The target was a lipoyl-binding domain-containing protein from a Leptospiraceae bacterium.

Target sequence: MFKKFVQSGNPFIVDVQKQTSGYYCLLQEEGRADLSLAVESFEITGSDTFRIVTDRGAHNGTFAIAEGRYYLHLDGHTFILEEAGLDSDAAGGKNTHRSPMPGKILAVHVATGDTVDEDDTLVVVEAMKMENAIKASLSGTVTAVNCQVGDVITPEMVLVELEPG

Starting binder sequence: SSEEIIIKVSAKEFLRLFKEAKEKREKVPEDDEEAKEMLMSTYLVYLQYREEYGENGEGEEDEEEDEEVILLLEKLLSN

The two are predicted to dock like this:
């Protein structure tokens, strides 16, 4: 299994390869050392329990999978992994569009309900005396436009939201 | 393929969500390889970011509350 994830605007890759009797897992993120893990076994041991045996030890934990979310609790730590398409736009994925830097909106080319193609210009931002086109990362339908001409914006602001078409 | 999103929540929020999820949870066969791979992916992300997520990872002083919730989670989730 090969998956691309985004957290706080930082993309990373997880690759889980099934071996003859276990798994080999790799996580790669630019600017960090790769994390590799040899998993000797992963067993679902009950309706909401699992056991993982790795080159770092053996652990028992609990899980739930519901409504496209993967809940995990292990060693006093809790994590939720959410599939794309849930009501969450926090990761800055393909569905949301931000400016890479603070700036001012010069133009808005789309409205809610519009259909766009990948690489269509959505918004033009002036930053550092340059015009920066914010382009659609995928084809889809505009579900929200959260800015207007003249707005002063920051990288934390979601400017345009799409629904994949 | 679709991209996955990591949601960081407090232990208190997780407990609430997890209790709801257990009532609605999907049945997961022992041989569901996709589920296993996703759970292993979640574990790998935990390992990579646990220092950032440390004791709630946000730097707010809420450790007493989180400790109680973590202990409660361990009681509810351990066999």
């Amino acid at each position: 299994m090969f998956k691309k994830f985004v957290q706080s605007g930082n993309p990373f890759i997880v690759d889980v390869q099934k071996q003859t009797s276990g798994y080999y897992c790799l996580l790669q993120e630019e600017g960090r050392a790769d994390l590799s893990l040899a998993v000797e076994s992963f067993e679902i041991t009950g309706s909401d329990t699992f056991r993982i045996v790795t080159d770092r030890g053996a652990h028992n934990g609990t899980f739930a999978i519901a409504e496209g979310r993967y809940y995990l609790h292990l060693d006093g730590h809790t994590f939720i992994l959410e599939e794309a398409g849930l009501d969450s736009d926090a990761a800055g994925g393909k569905n949301t569009h931000r400016s890479p830097m603070p700036g001012k909106i010069l133009a808005v080319h789309v409205a809610t309900g519009d259909t766009v193609d990948e690489d269509d210009t959505l918004v033009v931002v002036e930053a550092m005396k340059m015009e920066n086109a914010i382009k659609a990362s995928l084809s889809g339908t505009v579900t929200a436009v959260n800015c207007q001409v003249g707005d002063v914006i920051t990288p934390e602001m979601v400017l345009v939201e799409l629904e994949p078409g | 393929s679709s991209e996955e999103i990591i949601i960081k929540v407090s232990a208190k929020e997780f407990l609430r969500l997890f209790k709801e999820a257990k009532e609605k949870r999907e049945k997961v066969p022992e041989d569901d390889e996709e589920a296993k791979e996703m759970l292993m992916s979640t574990y790998l992300v935990y390992l990579q970011y646990r220092e950032e997520y440390g004791e709630n990872g946000e730097g707010e002083e809420d450790e007493e509350e989180d400790e109680e919730v973590i202990l409660l989670l361990e009681k509810l989730l351990s066999n």

All structures and binding outcomes described here were predicted by computer, not measured.

## Design 1

The edit p.Ala11Lys replaced a first-helix alanine that had no steady target contact. Predicted binding improved, making this the current lead. Lysine grazed target Gly76 and Thr78, so its longer reach may have helped, although such light contact explained little.

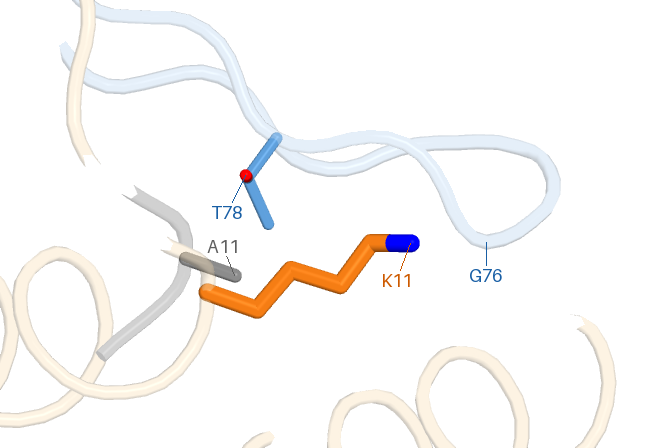
The p.Ala11Lys edit beside target Gly76 and Thr78, with the old side chain gray, the new one orange and target residues blue. Throughout, dashed lines are the polar contacts of just the one model drawn; the text counts only contacts that most of the models share.

## Design 2

In the binder's strand, p.Glu4Phe replaced a glutamate that brushed target Glu82. The modelled interaction got stronger, and the edit was kept. Phenylalanine lay against target Lys3, Phe5 and Glu83, with backbone hydrogen bonds to Lys4 and Val6. Trading a negative charge near acidic residues for a ring probably favored strand pairing.

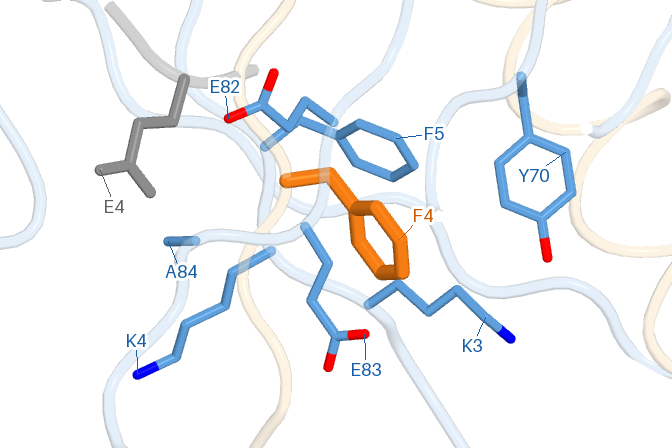
The p.Glu4Phe edit near target Lys3, Phe5 and Glu83, with the old binder laid onto the new pose.

## Design 3

The second-helix edit p.Tyr49Met removed a ring that skimmed target Gln7. Predicted binding was essentially unchanged, and the current lead stayed. Methionine reached target Phe79, a nonpolar match that apparently added little alone.

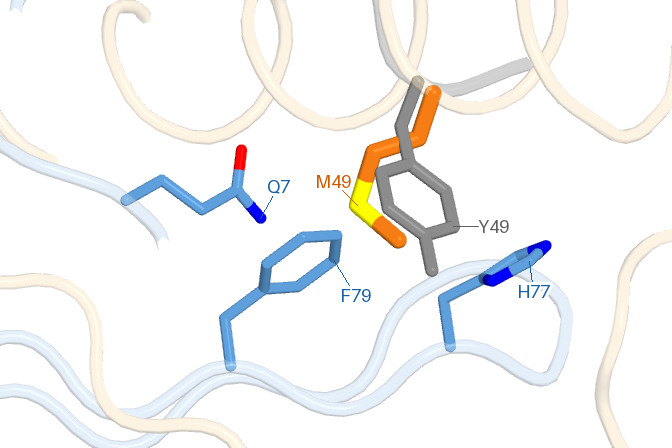
The p.Tyr49Met edit with target Gln7, His77 and Phe79.

## Design 4

Also in the second helix, p.Thr42Ser trimmed a residue resting on target Leu72 and Phe79. There was no clear predicted gain or loss, and the edit was dropped. Serine kept both partners, suggesting that threonine's methyl group was dispensable.

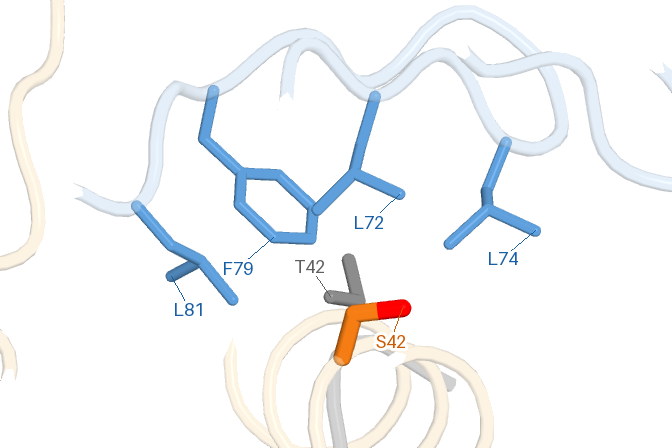
The p.Thr42Ser edit with target Leu72 and Phe79.

## Design 5

Next came p.Glu30Asp + p.Leu47Lys + p.Glu74Gly. The binder's loop residue Glu30 grazed target Ile44, second-helix Leu47 leaned on target Leu37, and third-helix Glu74 brushed target His73. A large predicted loss followed, and all were discarded.

The pose shifted. Asp30 still grazed target Ile44, Lys47 left Leu37 and only skimmed Arg56, and Gly74 had no steady partner. Charge at a hydrophobic contact or flexible glycine in a helix could have been responsible, but neither was tested alone.

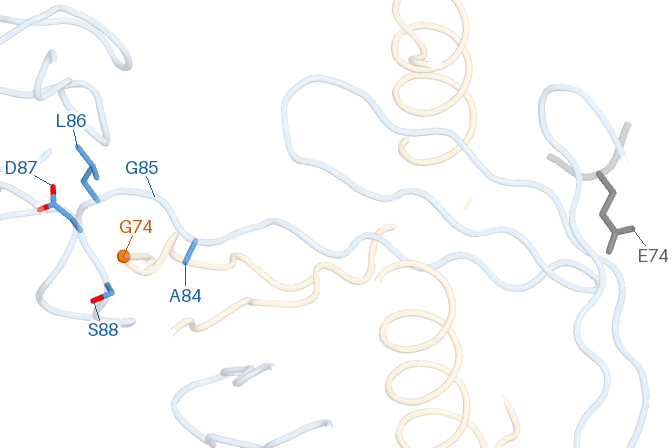
The p.Glu74Gly edit with target Ala84 through Ser88, the old binder laid onto the new pose.

## Design 6

This design combined p.Glu3Tyr + p.Ile5Lys + p.Tyr49Met. In the strand, Glu3 touched target Lys4 and Pro100 and paired its backbone with Ala84, while Ile5 paired with target Glu82 and touched Ala84. Binder Tyr49 skimmed target Gln7. The result was a better predicted binder and became the current lead.

Tyr3 kept glutamate's contacts and added target Val6, Ala84 and Met101 as packing partners. Lys5 retained only the backbone pairing, and Met49 met target Phe79. Since methionine alone had made little difference, the strand edits were likelier contributors, perhaps through tyrosine's broad nonpolar face.

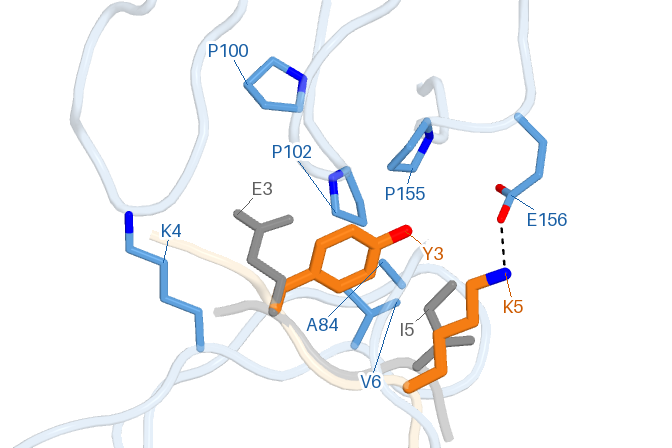
The p.Glu3Tyr + p.Ile5Lys edits near target Lys4, Val6, Ala84 and Pro100.

## Design 7

The second-helix edit p.Glu52Arg reversed a charge that formed a salt bridge with target Arg32. Predicted binding held level, so glutamate stayed. Arginine bridged to target Glu29 but sat near the like-charged Arg32, plausibly an even trade.

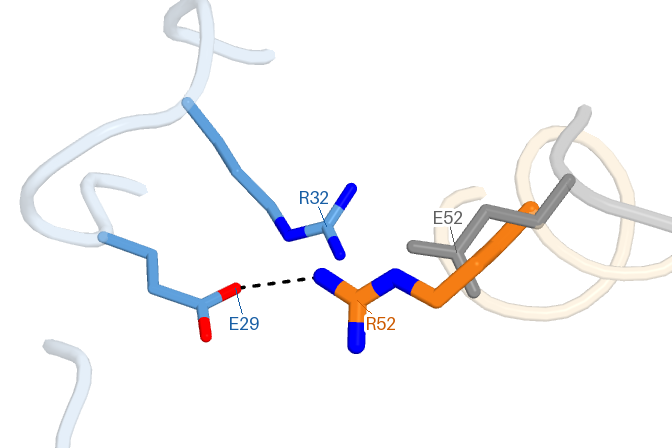
The p.Glu52Arg edit with target Glu29 and Arg32.

## Design 8

In a binder loop, p.Glu58Ile replaced a glutamate in faint contact with target His77. The modelled interaction was about as strong, and the current lead stood. Isoleucine settled against that histidine, a contact perhaps too peripheral to matter.

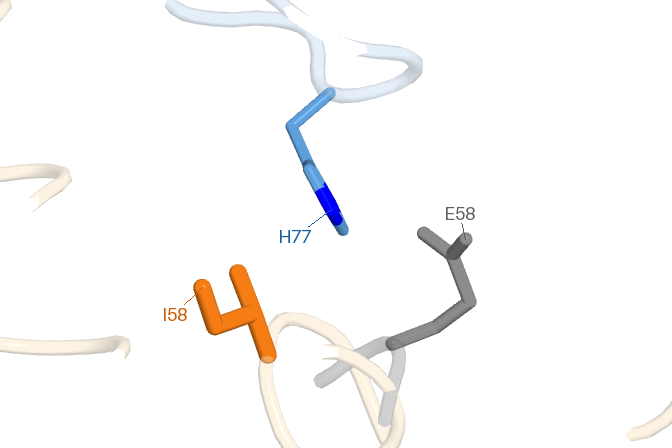
The p.Glu58Ile edit beside target His77, with the old binder laid onto the new pose.

## Design 9

With p.Lys11Arg, the first helix gave up a lysine that now touched target Gly76 and hydrogen-bonded to its backbone. Predicted binding barely moved, and lysine was retained. Arginine made the same contacts, suggesting that either long hydrogen-bond donor would serve.

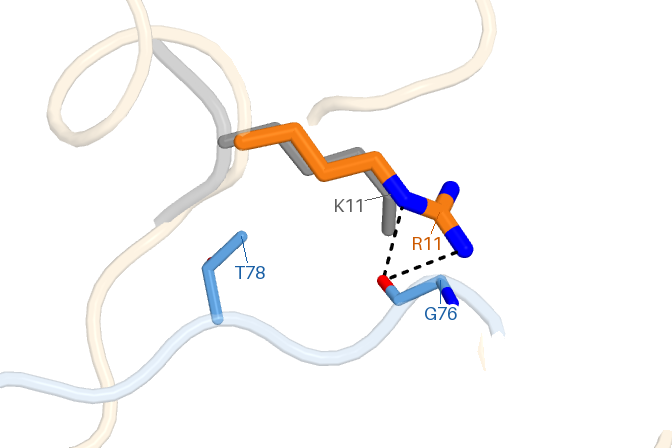
The p.Lys11Arg edit with target Gly76 and Thr78.

## Design 10

The strand edit p.Lys8His replaced a lysine lying along target His77 and Phe79. This was neither a better nor a poorer predicted binder, and it was set aside. Histidine only grazed target Gln7, implying that lysine's contacts had contributed little.

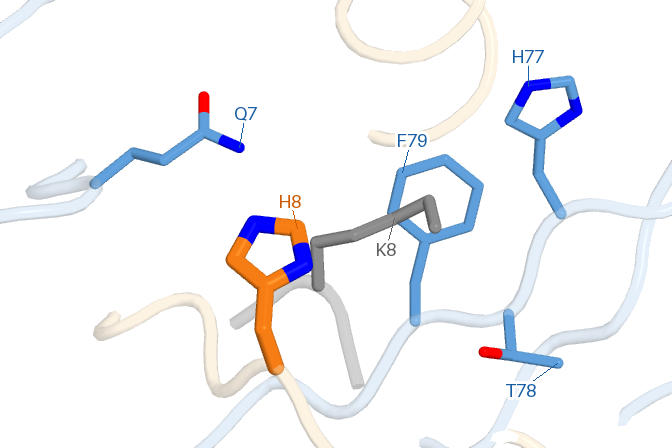
The p.Lys8His edit with target Gln7, His77 and Phe79.

## Design 11

The next set was p.Arg25Asn + p.Ser41Met + p.Leu44Val. Binder loop residue Arg25 hydrogen-bonded to target Ser47 and formed a salt bridge with Asp48. In the second helix, Ser41 touched target Phe5 and Val14, while Leu44 nestled among Cys25, Leu26, Leu27, Leu35 and Leu37. Predicted binding was reduced, and none was kept.

Asn25 lost steady contact. Met41 spread across target Met1, Phe2, Lys3, Val14 and Val16, while Val44 reached just Val14, Cys25 and Leu27. Binder Ile6 also lost its backbone pairing with target Val6. The missing salt bridge, thinner packing or crowding by methionine might each have contributed.

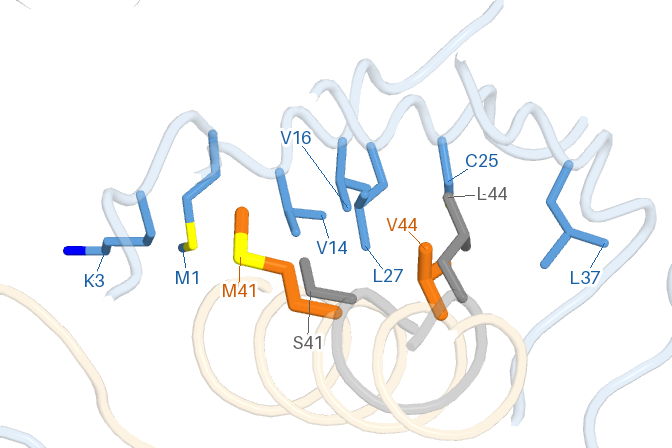
The p.Leu44Val + p.Ser41Met edits among target Met1, Val14, Cys25, Leu27 and Leu37.

## Design 12

In the first helix, p.Lys24Asn removed a salt bridge to target Glu67. The modelled interaction stayed comparable, leaving the current lead in place. Asparagine merely brushed target Ile65 and Ala66. The bridge may have been worth little, as is common for charges exposed to water.

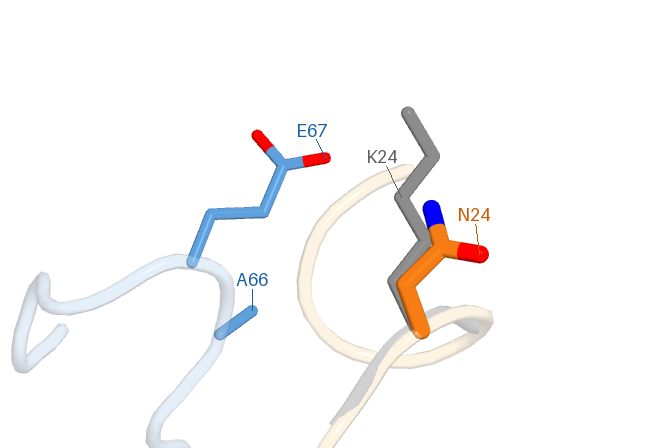
The p.Lys24Asn edit with target Ala66 and Glu67.

## Design 13

The pair p.Ile6Val + p.Gln48Arg altered the strand and second helix. Binder Ile6 touched target Phe5 and Leu81 and paired its backbone with Val6, while binder Gln48 rested against target Arg32. A predicted gain made this the current lead.

The valine preserved isoleucine's contacts and added target Gln7. Arg48 hydrogen-bonded to target Gln7, lay across Phe12 and Leu27, and formed a salt bridge with Glu29, despite nearby Arg32. Arginine's long nonpolar stem and charged tip plausibly suited this mixed surface, but the edits were never separated.

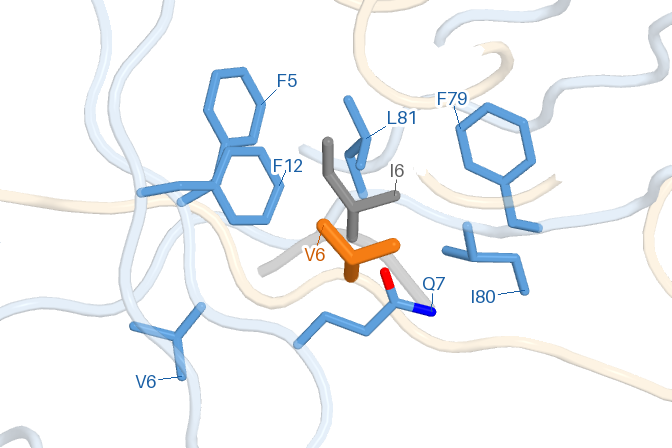
The p.Ile6Val edit near target Phe5, Val6, Gln7 and Leu81.

## Design 14

Both edits in p.Lys36Gln + p.Thr42Ser fell in the second helix, where Lys36 touched target Phe42 and Ile44, and Thr42 touched target Leu72 and Leu81. Predicted binding was much the same, and neither was adopted. Gln36 kept only target Phe42, while Ser42 met Leu72 and Phe79. Both sites seemed to tolerate modest trimming.

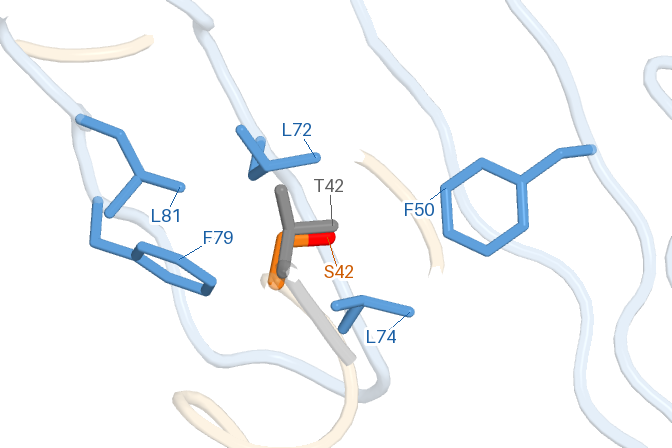
The p.Thr42Ser edit among target Leu72, Phe79 and Leu81.

## Design 15

Tested alone, p.Lys36Gln again replaced the lysine against target Phe42 and Ile44. No clear predicted change resulted, and the current lead remained. Glutamine held only Phe42, suggesting that neither the charge nor the Ile44 contact was essential.

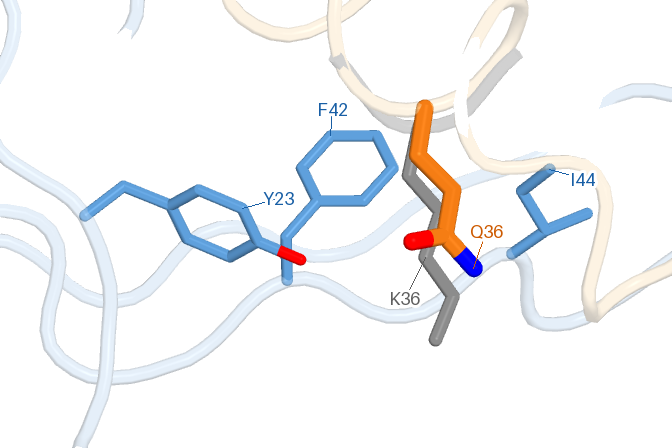
The p.Lys36Gln edit with target Tyr23, Phe42 and Ile44.

## Design 16

The strand edit p.Tyr3His shrank the ring that touched target Lys4, Val6, Ala84, Pro100 and Met101. The modelled interaction got weaker, so tyrosine stayed. Histidine preserved the backbone bond to target Ala84 but lost Pro100 and Met101. Tyrosine's larger, less polar ring probably mattered for covering that loop.

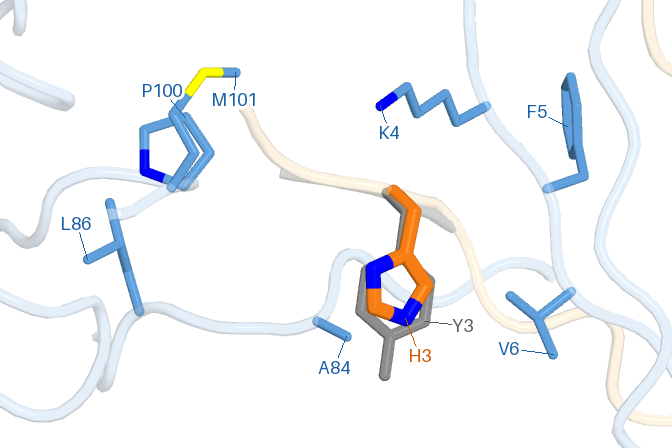
The p.Tyr3His edit near target Lys4, Val6, Ala84, Pro100 and Met101.

## What the predictions favored

Design 13 was the best overall, a far better predicted binder than the start, with a confidently modelled interface. It carried p.Glu3Tyr + p.Glu4Phe + p.Ile5Lys + p.Ile6Val + p.Ala11Lys + p.Gln48Arg + p.Tyr49Met.

Final binder sequence: SSYFKVIKVSKKEFLRLFKEAKEKREKVPEDDEEAKEMLMSTYLVYLRMREEYGENGEGEEDEEEDEEVILLLEKLLSN

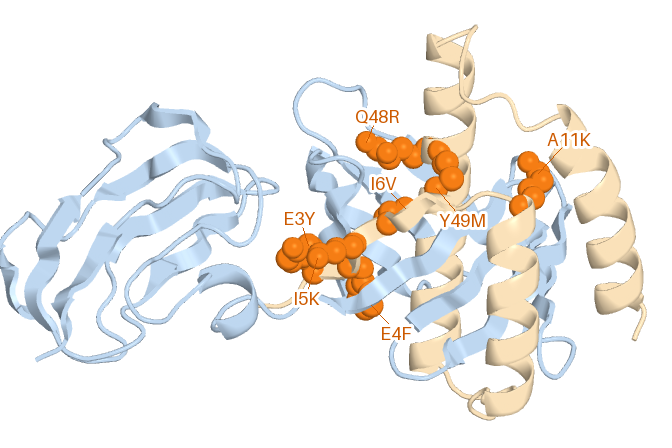
The final complex, with the target pale blue, the binder pale orange and side chains differing from the start as orange spheres.

The predictions favored a binder strand paired with target Lys4 and Val6 on one side and the Thr78 to Ala84 stretch on the other. Large aromatics suited binder positions 3 and 4, reaching target Pro100 and Met101, and Phe5, respectively. Lysine or arginine suited position 11, beside target Gly76.

The helices supplied a hydrophobic core, largely untested by single edits: binder Phe14 and Phe18 around target Tyr71, and binder Met38, Leu39, Met40, Tyr43, Leu44, Val45, Tyr46 and Leu47 across the target's strands. Arginine at binder position 48, facing target Glu29, was favored together with valine at 6. Binder positions 8, 24, 36, 42, 49, 52 and 58 tolerated the substitutions tried.

The predictions argued against glutamate at binder position 4 and histidine at 3. Less certainly, because these edits came in groups, they disfavored charging Leu47, putting glycine in the third helix, shortening Leu44, enlarging Ser41 and giving up Arg25's salt bridge to target Asp48.